# Editing a nanobody against a DUF2087 protein

The target, a DUF2087 domain-containing protein from Rhodoplanes roseus: MKVERLARYFDAGGRLVRWPGKHSDRLSCLWVLWSRLPARAVMSEPAVNEALKAAHLFGDHVLLRRELVDLGLLARTPDGREYRRVEQPPPAEARALIRHLAVRAG

The starting nanobody: QVQLQESGGGLVQAGGSLRLSCAASGSISSSFMMGWYRQAPGKQRELVAVIYIGKIIYADSVKGRFTISRDNAKNTVYLQMDSLRPEDTAVYYCNAFSPLRPGGSYWGQGTQVTVSS

Backbone model:
């Protein structure tokens, strides 16, 4: 199924192993990263960076942070000092992937 | 599940010190980023300090005055708060989240810190 295919972008430890080529796959993976961030809390850019560095294996946390902001999953102040997770329900596919990875992690 | 219990808050005069503790119980691992956020009345809950696998991040407003540390054997995180100022007055919340696990984060109930001039 599509969720099982998308889950292969994440290793057994939960890290995103490569940046997907397909835009819809990218979106679902970004929602997984979104789901792990603390809700209704203001984080600094270094704290977001460390969470993203821990969450992937291809050495490009700046790409991931930029994509999250550009797609409206993170909000930031213009000076880049404050980030927060935009609280909105994930699409059905992303929700299924988030659930699947939670069960797999065990 | 993870449960977090803060302690060590109280009333202190400006320039004084307090030490906050956060004991974690339940299914917690070294992969969790743990830390402290604070919320003053009418404001959003904001990061104070986070610790993760030897990395420590402080809010600019507390650098040099606050020290976060972690005792993995006790599953406890500490915040040593020195040179306290009235603007540090807030409810301090312990937080734990995993950048590796979907499904969110855990918060304690909070401990009040009040710094009088």
């Amino acid at each position: 199924m599509k969720v099982e295919r998308l889950a292969r972008y994440f290793d057994a430890g939960g890290r995103l192993v490569r940046w997907p080529g397909k835009h819809s796959d990218r979106l679902s993976c970004l929602w997984v990263l979104w789901s792990r961030l603390p809700a209704r809390a203001v984080m600094s850019e270094p704290a977001v960076n460390e969470a993203l560095k821990a969450a992937h294996l291809f050495g490009d946390h700046v790409l991931l942070r930029r994509e999250l902001v550009d797609l409206g999953l993170l909000a930031r102040t213009p000076d880049g000092r404050e980030y927060r997770r935009v609280e909105q329900p994930p699409p059905a596919e992303a929700r299924a992937l988030i659930r699947h990875l939670a069960v797999r992690a065990g | 599940q993870v449960q977090l219990q803060e302690s060590g808050g109280g009333l202190v005069q400006a320039g004084g010190s307090l030490r906050l503790s956060c004991a974690a119980s339940g299914s917690i691992s070294s992969s969790f980023m743990m830390g402290w956020y604070r919320q003053a009345p009418g404001k959003q809950r904001e990061l104070v300090a986070v610790i993760y696998i030897g990395k420590i991040i402080y809010a600019d407003s507390v650098k040099g005055r606050f020290t976060i540390s972690r005792d993995n054997a006790k599953n406890t995180v500490y915040l040593q708060m020195d040179s306290l100022r009235p603007e540090d007055t807030a409810v301090y919340y312990c937080n734990a989240f995993s950048p590796l696990r979907p499904g969110g984060s855990y918060w304690g109930q909070g401990t009040q810190v009040t710094v009088s001039s």

All structures and binding outcomes here are computed, not measured. Numbering runs sequentially along each chain, without an antibody scheme, and residues belong to the binder unless marked as the target's.

The nanobody's framework residues Arg45 and Leu47 form backbone hydrogen bonds with target Val42, on a strand. Met33, in the binding loop CDR1, joins CDR2 against the target helix bearing Glu50, Ala51 and Ala54. CDR3 reaches from that helix to target Arg36, Pro38 and Ile98.

## I57L+N95F+R101Q+P102W

Were the binder to carry I57L+N95F+R101Q+P102W, how would it fare against the starting design? Likely far worse. Originally, Ile57 rests on target Pro46, Ala47 and Glu50, and Pro102 on target Ile98, Leu101 and Ala102. The variant cannot be placed reliably. Tryptophan may crowd the CDR3 tip, but no single edit can be blamed.

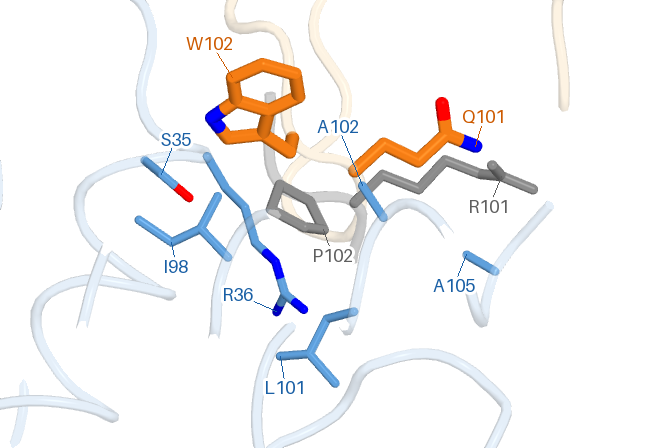
P102W and R101Q near target Arg36, Ile98 and Leu101, with old side chains gray, new ones orange and target residues blue. Throughout, dashed lines are the polar contacts of just the one model drawn; the text goes by what most predictions agree on, which may be fewer bonds.

## S98N

Where does S98N land relative to the current lead, still the starting design? On par in the prediction, so it is not kept. Both small polar side chains only graze target Arg36 from CDR3, though Met33 gains contact with target Glu50.

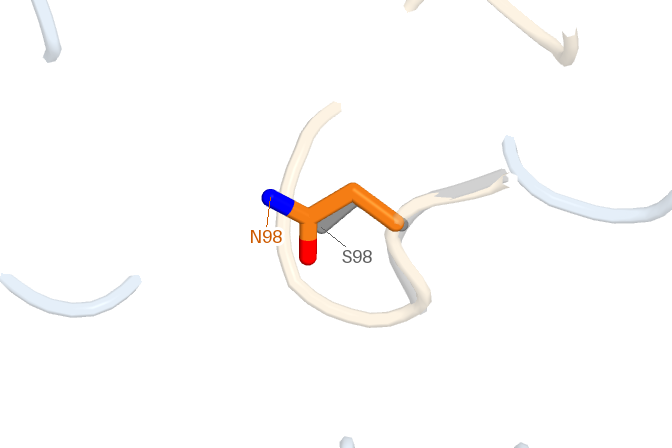
S98N, with no target residue close enough to draw.

## Y52Q+L100V+R101Q+S105L

Is Y52Q+L100V+R101Q+S105L an improvement or a regression in predicted binding? A large regression. In the current lead, Tyr52 covers target Ala54 and Leu100 leans on target Arg15. Shrinking both may remove useful packing, but the variant yields no dependable pose to confirm this.

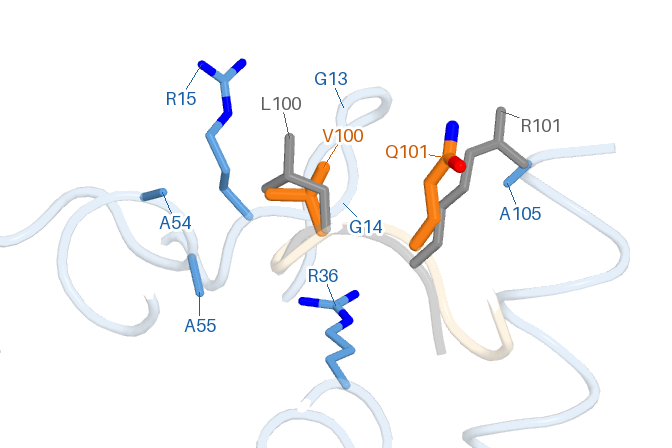
L100V and R101Q near target Arg15, Arg36 and Ala105.

## Y52M+K55Y+F97W+L100M

How would a binder carrying Y52M+K55Y+F97W+L100M fare? Likely far worse than the current lead. Phe97 nestles among target Leu37, Pro38, Met43 and Ala51, whereas the variant has no convincing fit. Tryptophan may be too large here, although three other contacting residues change with it.

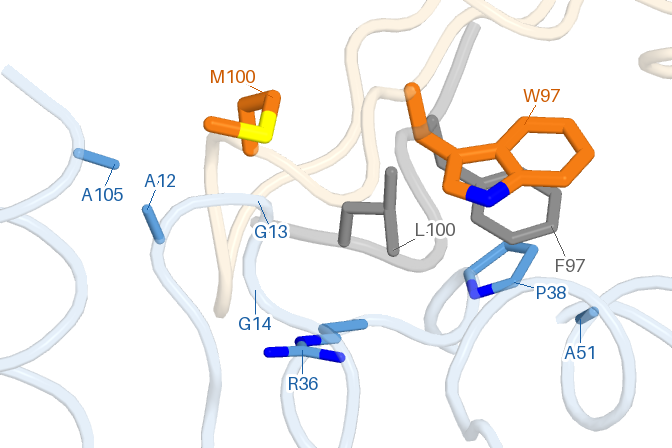
F97W and L100M, laid onto the earlier design's pose, near target Arg36, Pro38 and Ala51.

## S98W

Where does S98W land relative to the current lead? Far below it, by prediction. Serine brushes target Arg36, while tryptophan holds no lasting contact. So small a loss hardly explains the drop; the bulky ring may instead disturb the shape of CDR3.

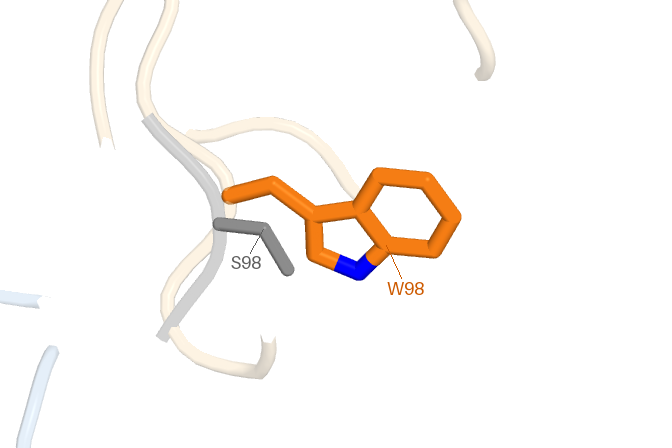
S98W, with no target residue within drawing range.

## S31N

For predicted binding, is S31N an improvement or a regression? Neither; it performs on par and is not kept. This CDR1 position makes no steady target contact with either side chain.

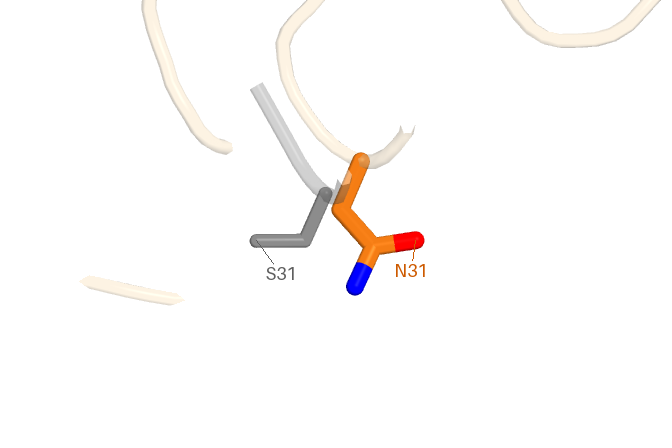
S31N, with no target residue near enough to show.

## I53K

Were the binder to carry I53K, how would it fare? Likely better, and it becomes the current lead. Neither isoleucine nor lysine at this CDR2 position steadily touches the target. Elsewhere, Met33 gains packing on target Glu50 and Pro102 loses it on target Ala102. These shifts do not clearly explain the gain.

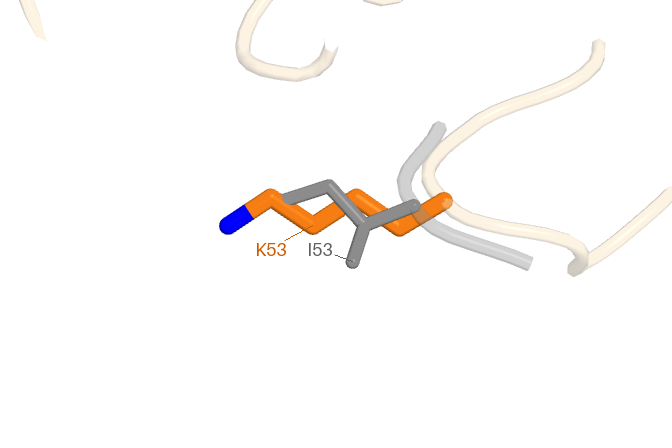
I53K, with no target residue close enough to draw.

## Y52F+P99S+P102A+S105Y

Where does Y52F+P99S+P102A+S105Y land against the current lead? Far below it in the prediction. Ser99 and Tyr105 add hydrogen bonds to the backbones of target Ala51 and Ala39, respectively. However, position 99 loses target Ala54, Met33 loses target Ala51, Phe97 loses target Met43, and Leu100 gives up its backbone hydrogen bond to target Arg36. The new bonds apparently cannot make up for the disturbed fit.

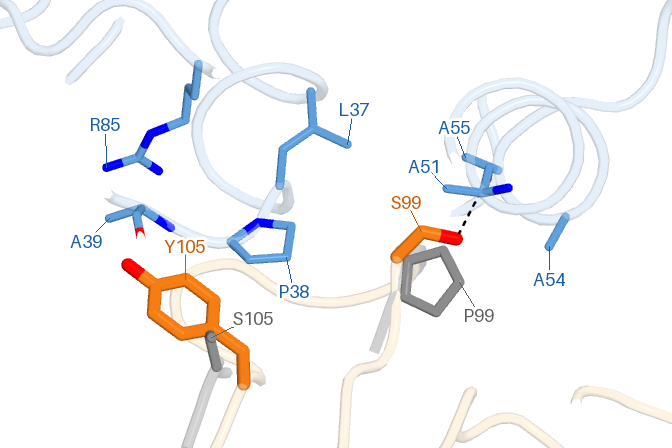
P99S and S105Y near target Pro38, Ala39, Ala51 and Ala54.

## S29N+M33F+S98N+P102A

Is S29N+M33F+S98N+P102A an improvement or a regression? A predicted improvement, and all four edits join I53K in the current lead. Phe33 keeps methionine's contacts with target Glu50 and Ala51 and extends to target Ala54. Alanines leave a shallow nonpolar surface that a flat ring can cover, which may help, though no variant isolates this edit.

Asn29 stays off the target, Asn98 skims target Arg36, and Ala102 only brushes target Arg36 and Ile98, where proline packs. In this design, Lys55 forms a salt bridge with target Glu50.

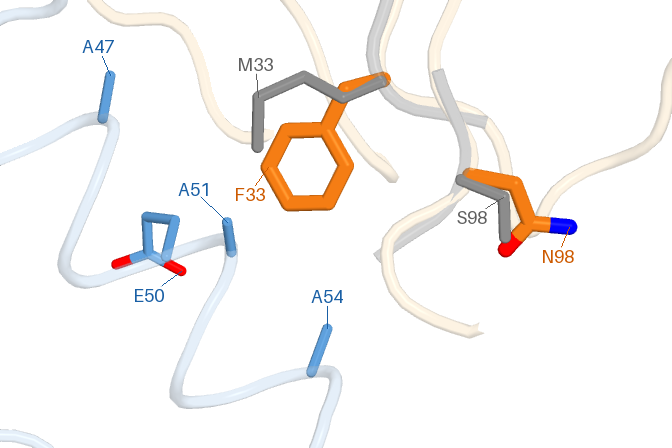
M33F and S98N, with target Ala47, Glu50, Ala51 and Ala54.

## F33K

How would the binder fare with F33K? Likely far worse than the current lead. With the ring over target Glu50, Ala51 and Ala54 gone, no reliable pose emerges. Lysine could in principle pair with the glutamate, but burying a charge against the alanines probably costs more.

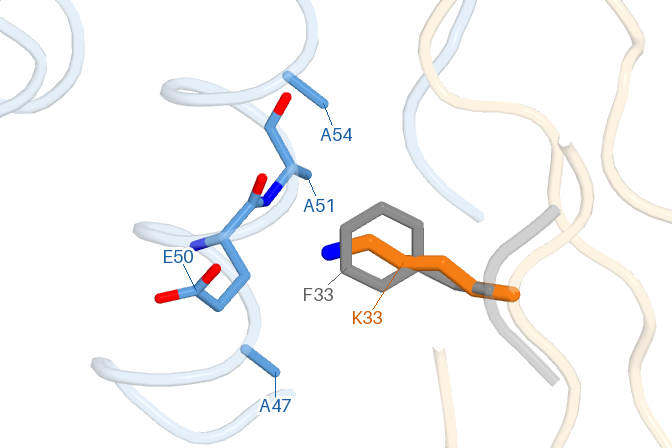
F33K beside target Glu50, Ala51 and Ala54.

## Y52N+K55A+G103L+S105I

Where does Y52N+K55A+G103L+S105I land? Below the current lead, as computed. Ile105 gains packing on target Arg36, Leu37 and Pro38. Against that, Asn52 loses target Ala54, Ala55 touches target Glu50 without a salt bridge, and Leu103 lacks glycine's backbone hydrogen bond with target Ser35. Together, the losses seem to outweigh the gain.

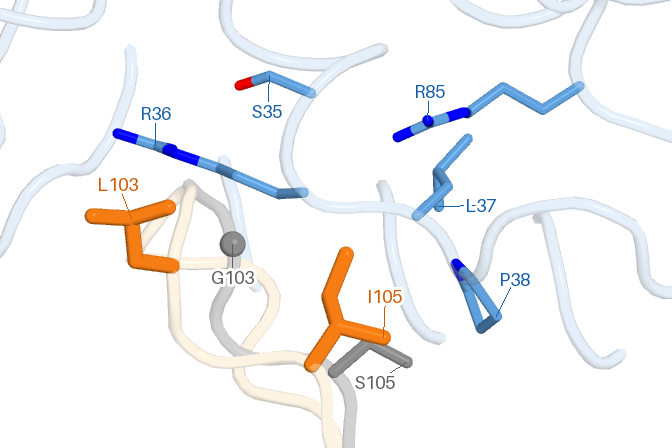
S105I and G103L near target Ser35, Arg36, Leu37 and Pro38.

## F97V

In predicted binding, is F97V an improvement or a regression? Neither; it is on par, and Phe97 stays. Valine keeps target Pro38 but loses target Met43 and Ala51, and Pro99 loses its hold on target Arg36 and Ala51. New packing by Leu100 on target Ala55 and Lys55 on target Glu50 may compensate.

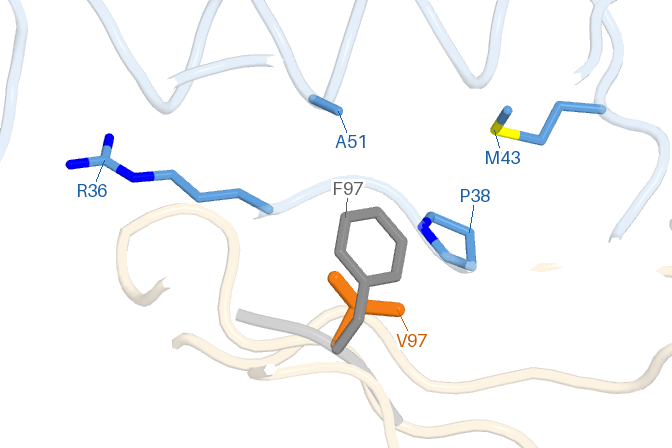
F97V near target Pro38, Met43 and Ala51.

## K55R

Were the binder to carry K55R, how would it fare? Likely on par with the current lead, which keeps Lys55. Both side chains form a salt bridge with target Glu50, suggesting that either positive group serves.

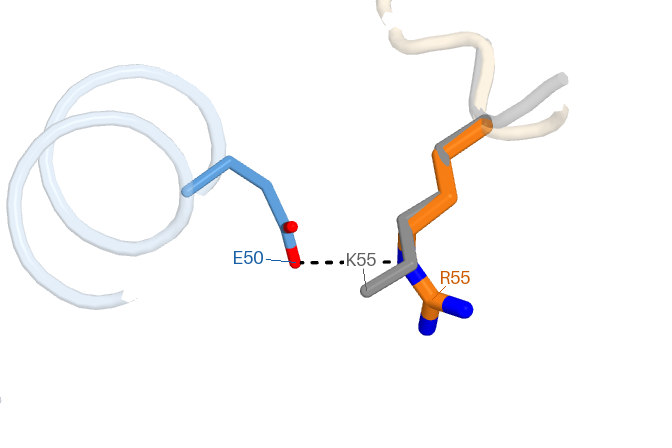
K55R beside target Glu50.

## K55Y+N98R+G103R+S105I

Where does K55Y+N98R+G103R+S105I land relative to the current lead? It is predicted to fall far below. Tyrosine cannot supply the charge that pairs with target Glu50, and two arginines enter CDR3 near target Arg36. Repulsion is plausible, but without a trustworthy pose the cause remains open.

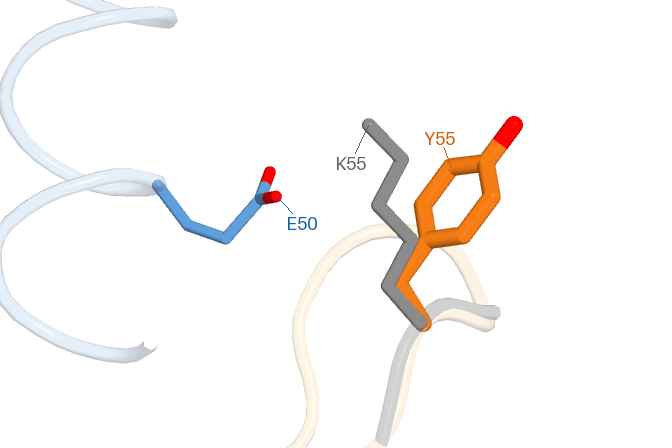
K55Y, laid onto the earlier design's pose, beside target Glu50.

## F33E+P99Y+L100R+S105F

Is F33E+P99Y+L100R+S105F an improvement or a regression? A large predicted regression, with no dependable placement on the target. Glutamate replaces the ring beside target Glu50, and arginine replaces the leucine on target Arg15. Both could set like charges together, though their effects cannot be separated from those of the two new aromatic rings.

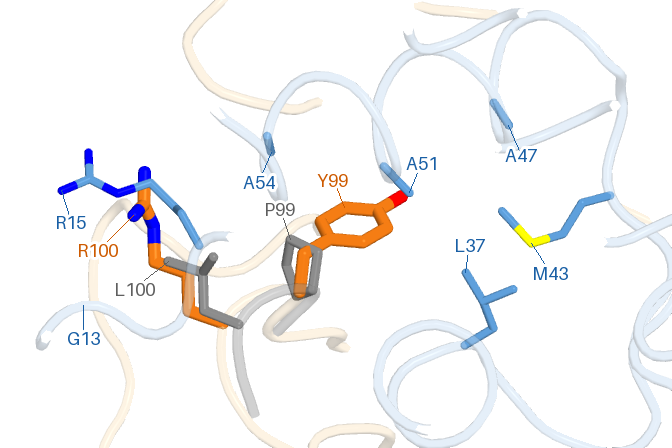
P99Y and L100R, laid onto the earlier design's pose, near target Arg15, Ala51 and Ala54.

## P99I+R101T+A102V+G103N

How would a binder carrying P99I+R101T+A102V+G103N fare? Likely worse than the current lead. Ile99 adds packing on target Arg36, Leu37 and Ala55, and Val102 settles on target Ile98 and Ala102. Yet Thr101 loses target Ala105, and Asn103 loses the backbone bond to target Ser35. Glycine may allow a loop shape that matters more than the extra packing.

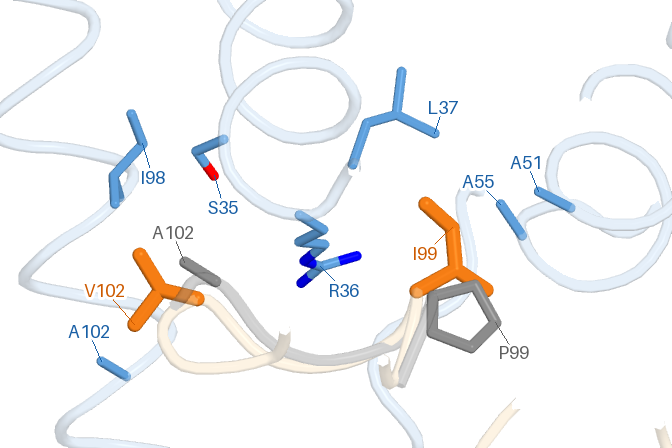
P99I and A102V near target Arg36, Leu37, Ala51 and Ile98.

## What this target wants from a binder

The best predicted design carries S29N+M33F+I53K+S98N+P102A: QVQLQESGGGLVQAGGSLRLSCAASGSINSSFFMGWYRQAPGKQRELVAVIYKGKIIYADSVKGRFTISRDNAKNTVYLQMDSLRPEDTAVYYCNAFNPLRAGGSYWGQGTQVTVSS

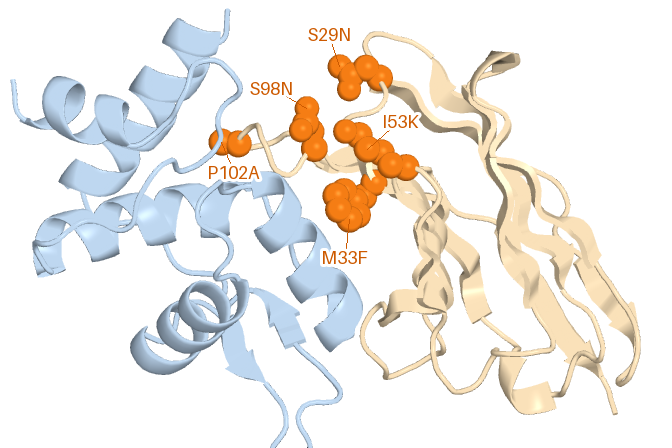
The whole final complex, with the target pale blue, the binder pale orange and side chains that differ from the start as orange spheres.

The confidently modelled interface rests partly on framework positions that no variant tests. Arg45 and Leu47 bond to the backbone of target Val42, Tyr37 and Trp107 cover target Ala41, and Asp60 pairs with target Arg81.

On the target helix, the predictions favor a nonpolar side chain at binder position 33, phenylalanine in the best design, alongside Tyr52, Ile57 and Pro99. Lysine and arginine serve about equally at 55, opposite target Glu50, as do phenylalanine and valine at 97, on target Pro38. Lysine is favored over isoleucine at 53 despite making no steady contact, and position 98 suits a small polar residue.

The clearest things to avoid are lysine at 33 and tryptophan at 98, each strongly disfavored on its own. The predictions also lean toward keeping Tyr52, Pro99, Leu100, Gly103 and the small Ser105: every variant that replaces one fares worse, though always in company with other edits.